# Nanobody design review: an HNH domain-containing protein

The target is an HNH domain-containing protein from Candidatus Edwardsbacteria.

Target sequence: MFFSEQTLKKAWARAEGKCESTKVVDGRKVPCSRGLHWDKHGMLHEPEGWLARHRVQLANGIIDIAANCEVVCRECHRQATLETG

Starting nanobody, numbered sequentially rather than by an antibody scheme: QVQLQESGGGLVQPGGSLRLSCAASGSISNNYNIGWYRQAPGKQREPVAISMYFMSSHYAEPVKGRFTISRDNAQNKVYLQMNSLKPEDTAVYYCWLMILRTGKESWGQGTQVTVSS

Every structure and binding outcome here is computed, and none is measured.

## 1. Leucine 100 to arginine

The first design changes leucine 100 to arginine in the binder's CDR3, where the leucine rests against target Phe2 and His41. With this mutation included, the binder is predicted to fall far short of the running best, which is the starting sequence. No reliable binding arrangement emerges. A long, charged side chain probably suits these two rings less well than a compact, nonpolar one.

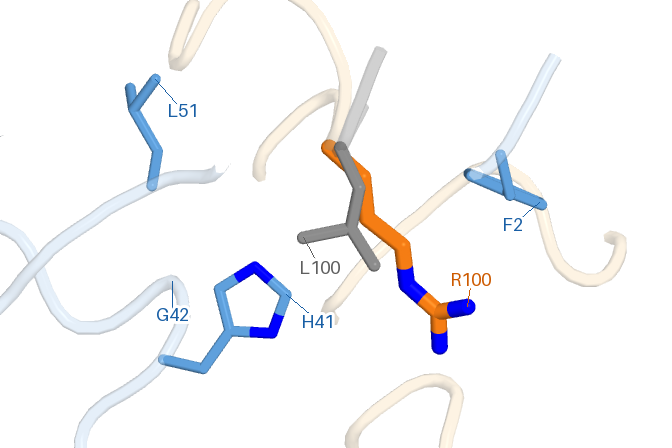
Leucine 100 to arginine, with the old side chain gray, the new one orange, and target Phe2, His41, Gly42 and Leu51 blue. Dashes in these pictures mark polar contacts in a single prediction; the discussion ignores those that don't recur across predictions.

## 2. Leucine 100 to tyrosine

This design changes binder leucine 100 to tyrosine, at the same contact with target Phe2 and His41. Predicted affinity is far lower than for the running best, and the binder cannot be placed with confidence. Tyrosine can stack with other rings, but its rigid bulk may not fit the space that leucine occupies.

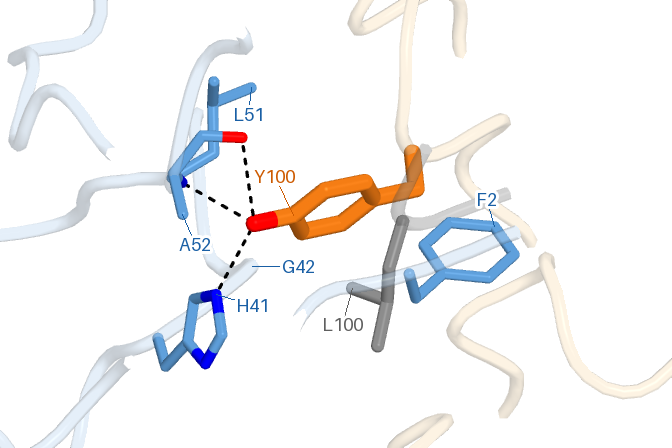
Leucine 100 to tyrosine, beside target Phe2, His41, Gly42, Leu51 and Ala52.

## 3. Methionine 52 to proline and histidine 58 to tyrosine

Two CDR2 mutations come together, methionine 52 to proline and histidine 58 to tyrosine. Both original residues lie against target Met43. The prediction flags a steep drop in affinity and offers no dependable complex. Proline restricts the backbone and removes an amide hydrogen, so it could distort CDR2, but neither mutation can be blamed separately.

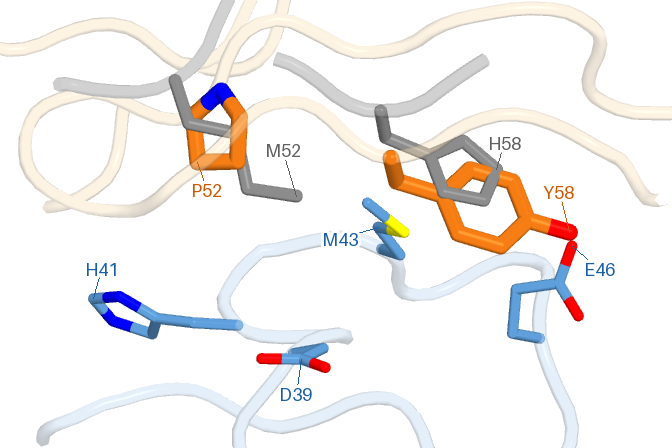
Methionine 52 to proline and histidine 58 to tyrosine, with target Asp39, His41, Met43 and Glu46.

## 4. Leucine 100 to isoleucine

Changing binder leucine 100 to isoleucine puts an isomer in place of the side chain touching target Phe2 and His41. Modelled target engagement is greatly reduced relative to the running best, and the binder's placement is uncertain. Isoleucine keeps the size and nonpolar character but branches nearer the backbone, which suggests that shape matters here.

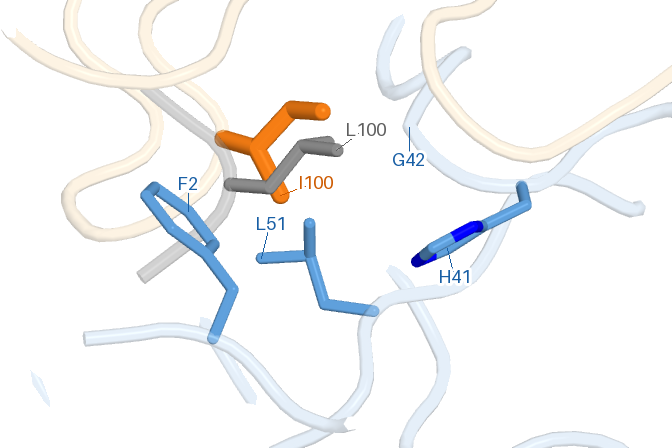
Leucine 100 to isoleucine, near target Phe2, His41, Gly42 and Leu51.

## 5. Methionine 52 to leucine

In CDR2, methionine 52 to leucine alters a binder contact with target Met43. As a variant of the running best, this design is predicted to be a much weaker binder. There is no trustworthy structure from which to read new contacts. Methionine's flexible, unbranched chain may settle against the target in a way that leucine cannot.

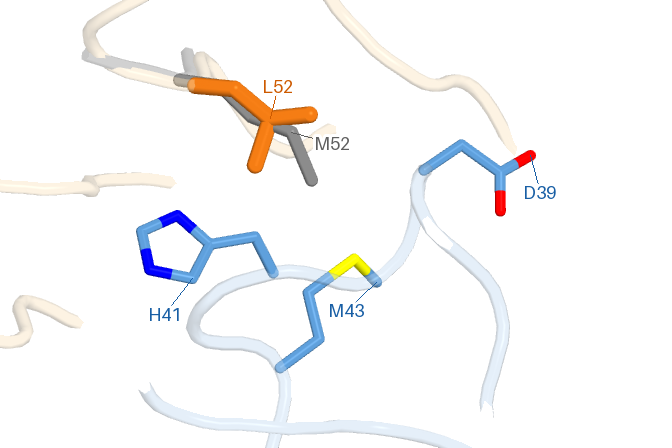
Methionine 52 to leucine, overlaid on the earlier design's pose, with target Asp39, His41 and Met43.

## 6. Leucine 100 to glycine

Consider binder leucine 100 to glycine, which removes the side chain that meets target Phe2 and His41. It badly hurts predicted binding, leaving no convincing bound position. Glycine offers little packing surface and probably loosens CDR3 as well. The starting sequence remains the running best.

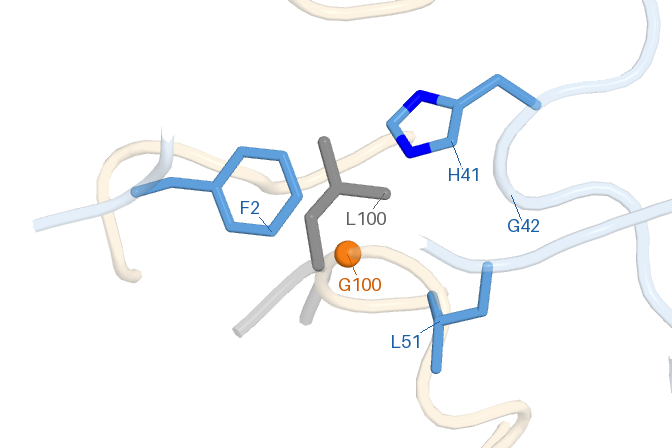
Leucine 100 to glycine, overlaid on the earlier design's pose, with target Phe2, His41, Gly42 and Leu51.

## 7. Arginine 101 to alanine

This design changes arginine 101 to alanine in CDR3, where the arginine hydrogen-bonds to the backbone of target Leu58. With this mutation included, the binder is expected to outbind the running best, and Ala101 is carried forward. The alanine only grazes target Met1, Phe2 and His54. The lost hydrogen bond may have been worth less than the cost of holding a long, charged side chain in place.

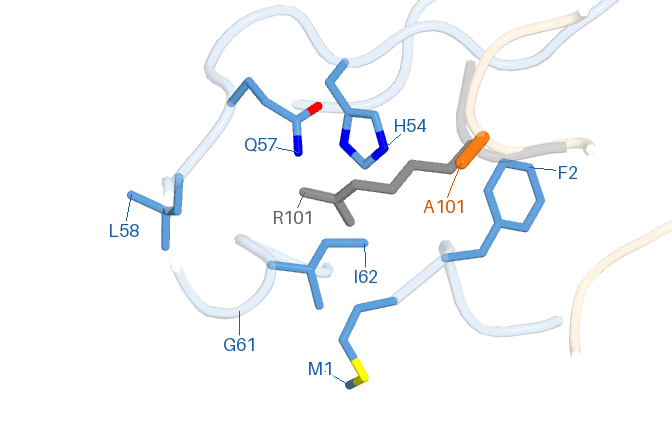
Arginine 101 to alanine, among target residues including Met1, Phe2, His54 and Leu58.

## 8. Asparagine 31 to serine

In CDR1, asparagine 31 to serine shortens a binder residue that sits against target Phe2. Predicted affinity is higher than for the running best, so Ser31 is kept alongside Ala101. Serine holds the same contact, and binder Ala101 now also packs against target Phe2. The smaller polar side chain may let both loops settle more closely around that ring.

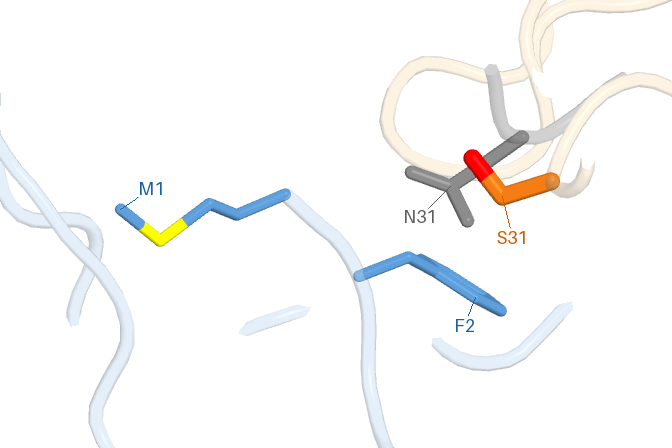
Asparagine 31 to serine, beside target Met1 and Phe2.

## 9. Methionine 55 to tyrosine

Here the mutation is methionine 55 to tyrosine, at a CDR2 position touching target Trp38 and His41. The prediction flags affinity as down, and the methionine stays. Tyrosine contacts target Trp38 but not His41, while binder Ile50 loses its packing against target Met43. A rigid ring may shift CDR2 where a flexible chain can adapt.

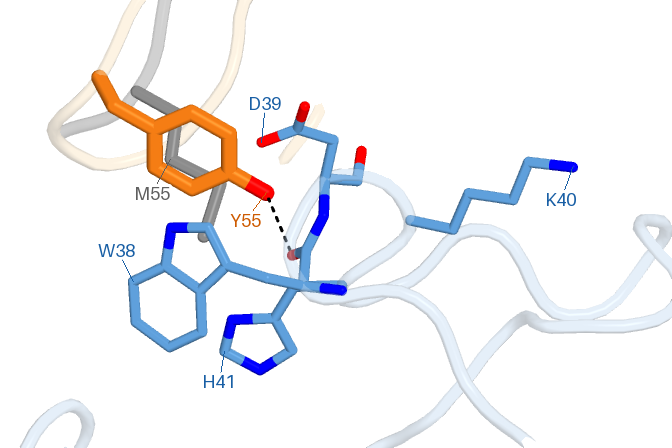
Methionine 55 to tyrosine, with target Trp38, Asp39, Lys40 and His41.

## 10. Leucine 100 to glycine and glycine 103 to leucine

This design pairs leucine 100 to glycine with glycine 103 to leucine in CDR3. Binder Leu100 lies against target Phe2 and His41, while binder Gly103 just brushes target Leu51 and His77. Modelled engagement is sharply reduced relative to the running best, with no credible arrangement of the complex. Glycine at 100 fares similarly alone in design 6, so it may be explanation enough. Leucine at 103 does not rescue it, and its own effect is unknown.

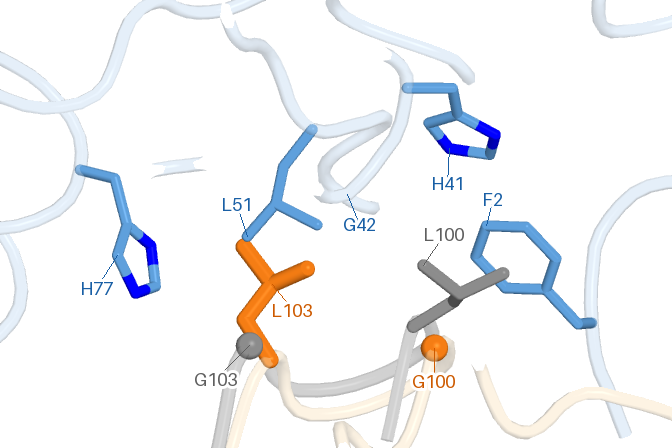
Leucine 100 to glycine and glycine 103 to leucine, overlaid on the earlier design's pose, with target Phe2, His41, Gly42, Leu51 and His77.

## 11. Asparagine 30 to serine and histidine 58 to lysine

Asparagine 30 to serine in CDR1 comes with histidine 58 to lysine in CDR2. The asparagine has no consistent target contact, and the histidine leans on target Met43. This variant is predicted to be a stronger binder and becomes the running best, carrying both mutations forward.

Binder Ser30 still lacks a steady contact, and Lys58 only skims target Asp39. Binder Trp96 gains packing against target Met43, while binder Pro47 and Met55 lose theirs against target Glu46 and His41, respectively. Repacking around target Met43 might explain the gain, but neither mutation can take sole credit.

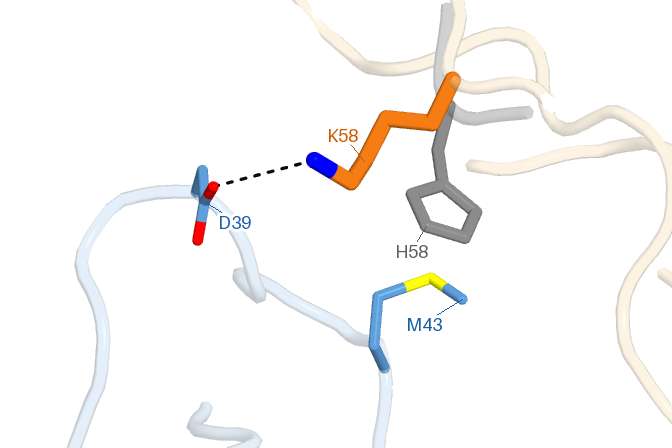
Histidine 58 to lysine, near target Asp39 and Met43.

## 12. Methionine 98 to isoleucine

Consider methionine 98 to isoleucine in CDR3, where the methionine covers target Gly42 and Leu44. It hurts predicted binding and is not kept. Isoleucine reaches only target Leu44. Binder Tyr53 also loses its packing against target Phe2 and Leu8 and its hydrogen bond to the target Phe3 backbone, while binder Phe54 picks up target Phe2 and His41. The shorter, branched side chain appears to change how the whole binder sits.

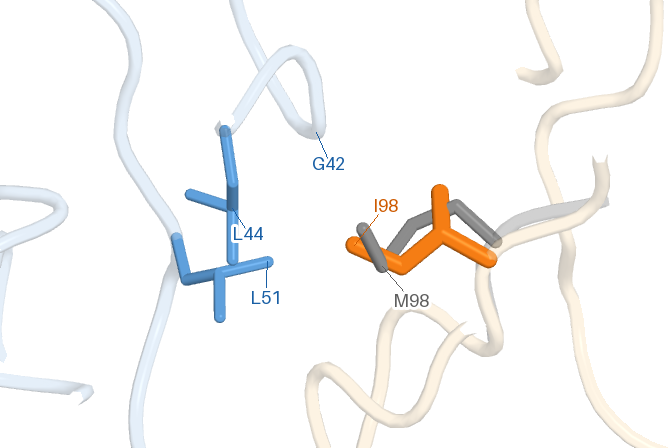
Methionine 98 to isoleucine, with target Gly42, Leu44 and Leu51.

## 13. Lysine 104 to alanine

Lysine 104 to alanine removes a charge from a CDR3 position with no persistent target contact. With this mutation included, the binder is expected to track the running best closely, and the lysine is retained. Alanine makes no steady contact either, so this side chain probably contributes little to the interface.

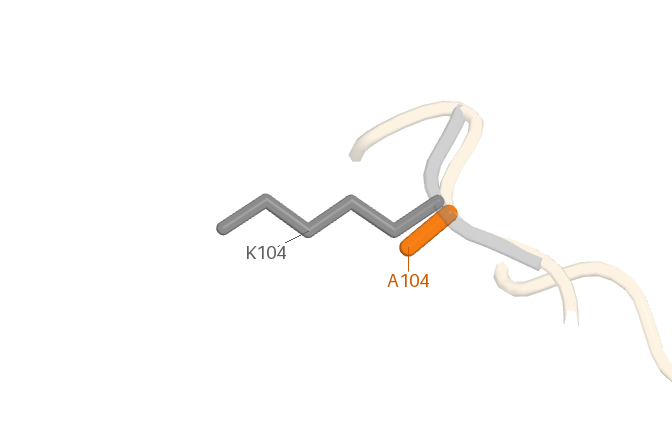
Lysine 104 to alanine, with no target residue close enough to be drawn.

## 14. Leucine 100 to arginine

Binder leucine 100 to arginine returns on the updated running best, where the leucine still meets target Phe2 and His41. Predicted affinity is far lower, and again no reliable complex emerges. The mutations gathered since design 1 apparently do nothing to make this spot accept a long, charged side chain.

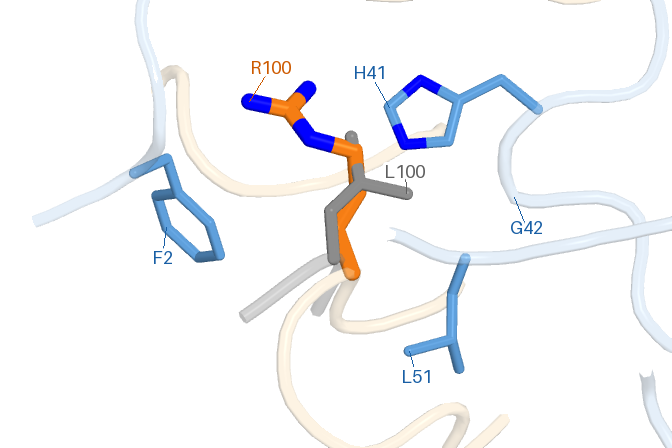
Leucine 100 to arginine, beside target Phe2, His41, Gly42 and Leu51.

## 15. Tyrosine 53 to valine and leucine 100 to valine

This design combines tyrosine 53 to valine in CDR2 with leucine 100 to valine in CDR3. The tyrosine contacts target Phe2 and Leu8 and hydrogen-bonds to the target Phe3 backbone, while the leucine touches target Phe2 and His41. The prediction flags a large fall in affinity and leaves the binding position unresolved. Shortening both side chains plausibly strips packing from target Phe2, though their shares cannot be separated.

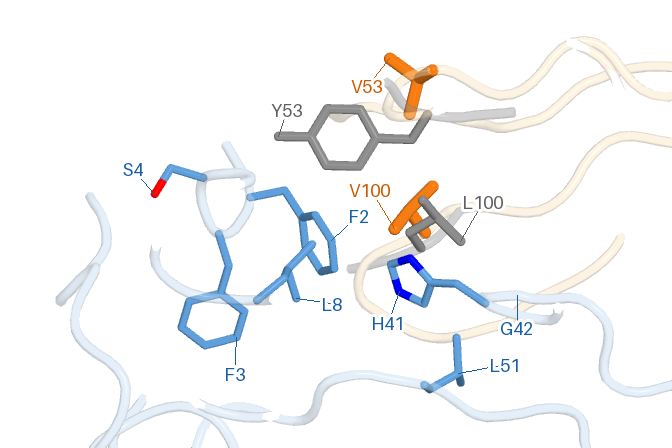
Tyrosine 53 to valine and leucine 100 to valine, overlaid on the earlier design's pose, with target residues including Phe2, Phe3, Leu8 and His41.

## 16. Methionine 52 to leucine

Binder methionine 52 to leucine is also repeated on the updated running best, with the methionine still against target Met43. Modelled engagement is reduced, though less severely than in design 5, and the methionine stays. Leucine keeps the contact with target Met43, but binder Met98 loses its packing against target Gly42. The branched side chain may disturb the neighbouring fit even while preserving its own contact.

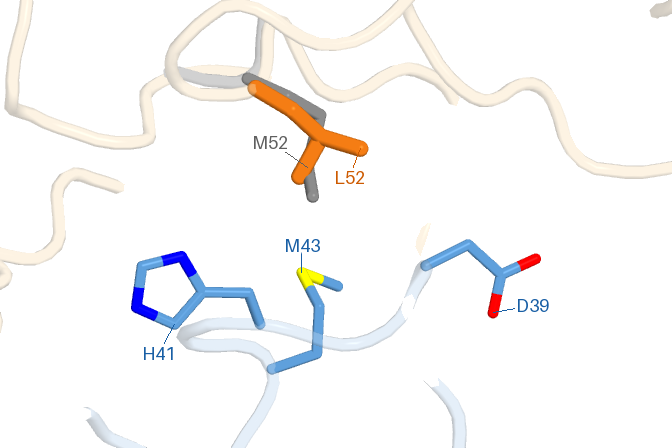
Methionine 52 to leucine, near target Asp39, His41 and Met43.

## 17. Tyrosine 53 to leucine and phenylalanine 54 to valine

Tyrosine 53 to leucine and phenylalanine 54 to valine replace adjacent CDR2 rings. The tyrosine engages target Phe2, Leu8 and the Phe3 backbone, and the phenylalanine rests on target Glu5, Leu8 and Trp38. This variant is predicted to be a much weaker binder than the running best.

Binder Leu53 has no stable contact, and Val54 retains only target Leu8. Binder Ala101 and Glu105 lose packing against target Phe2 and His45, respectively. A new hydrogen bond from binder Asn33 to the target Gly42 backbone and renewed contact between binder Met55 and target His41 do not compensate. Together, the two rings probably supply reach and surface that smaller aliphatic residues lack.

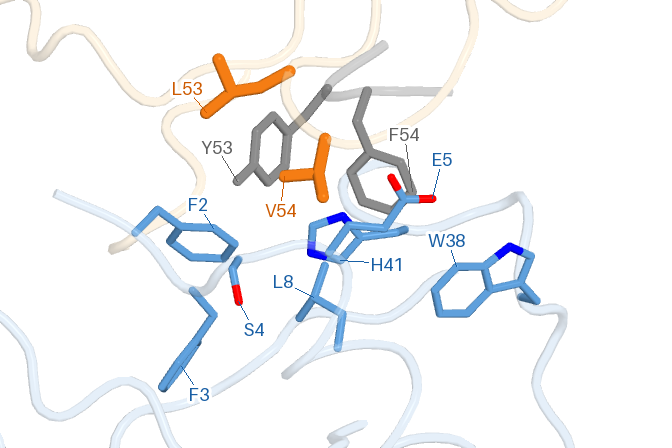
Tyrosine 53 to leucine and phenylalanine 54 to valine, with target residues including Phe2, Phe3, Glu5, Leu8 and Trp38.

## 18. Lysine 58 to arginine

Consider lysine 58 to arginine in CDR2, where the lysine makes only glancing contact with target Asp39. It leaves predicted binding about unchanged, so the lysine stays. Arginine forms a salt bridge with target Glu46 but also approaches the positive charge of target Lys40. The attraction and repulsion may roughly cancel.

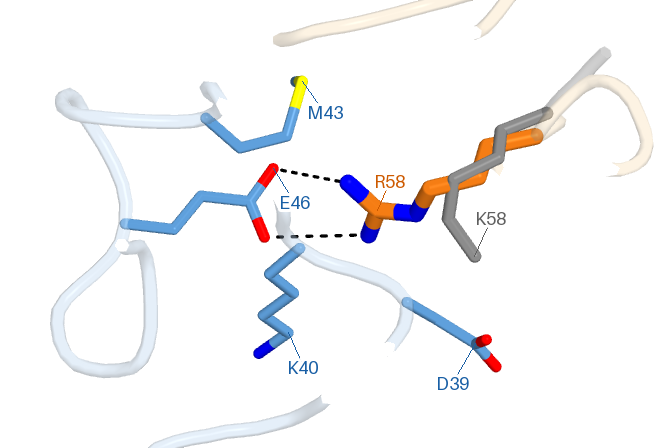
Lysine 58 to arginine, with target Asp39, Lys40, Met43 and Glu46.

## The overall best and what the predictions favor

Design 11 is the overall best, carrying asparagine 30 to serine, asparagine 31 to serine, histidine 58 to lysine and arginine 101 to alanine. It is predicted to bind far better than the start, with moderate confidence in its modelled interface.

Final sequence: QVQLQESGGGLVQPGGSLRLSCAASGSISSSYNIGWYRQAPGKQREPVAISMYFMSSKYAEPVKGRFTISRDNAQNKVYLQMNSLKPEDTAVYYCWLMILATGKESWGQGTQVTVSS

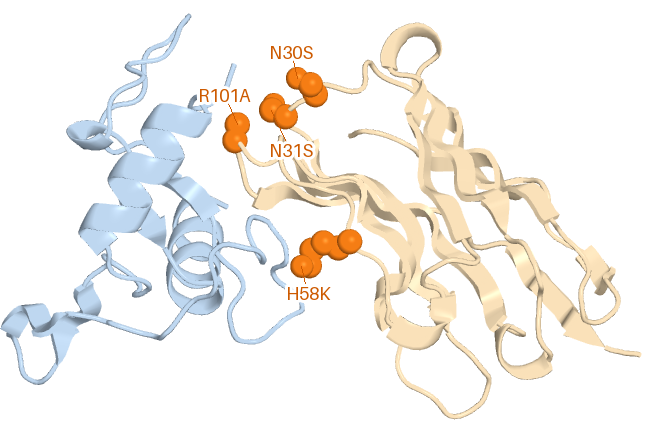
The final complex, with the target pale blue, the binder pale orange and side chains that differ from the start as orange spheres.

The predictions favor close, largely nonpolar packing around target Phe2 and the loop from Trp38 to His45. At binder position 100 they favor leucine over every replacement tried, even isoleucine. They also favor the binder's aromatic pair, Tyr53 and Phe54, and flexible methionines at 52, 55 and 98, facing target Met43, Trp38, and Gly42 with Leu44, respectively. Small residues, serine at 31 and alanine at 101, complete the fit around target Phe2.

Binder Ile50 and Trp96 also contact target Met43, binder Glu105 and Trp107 engage target His45, and binder Asn33 hydrogen-bonds to the target His41 backbone, although alternatives at these positions are untested. There is some freedom at binder positions 58, where lysine and arginine fare alike, and 104, where alanine is tolerated. The predictions argue against replacing binder Leu100, shrinking both CDR2 aromatics at 53 and 54, or exchanging the interface methionines for the branched or rigid residues tried.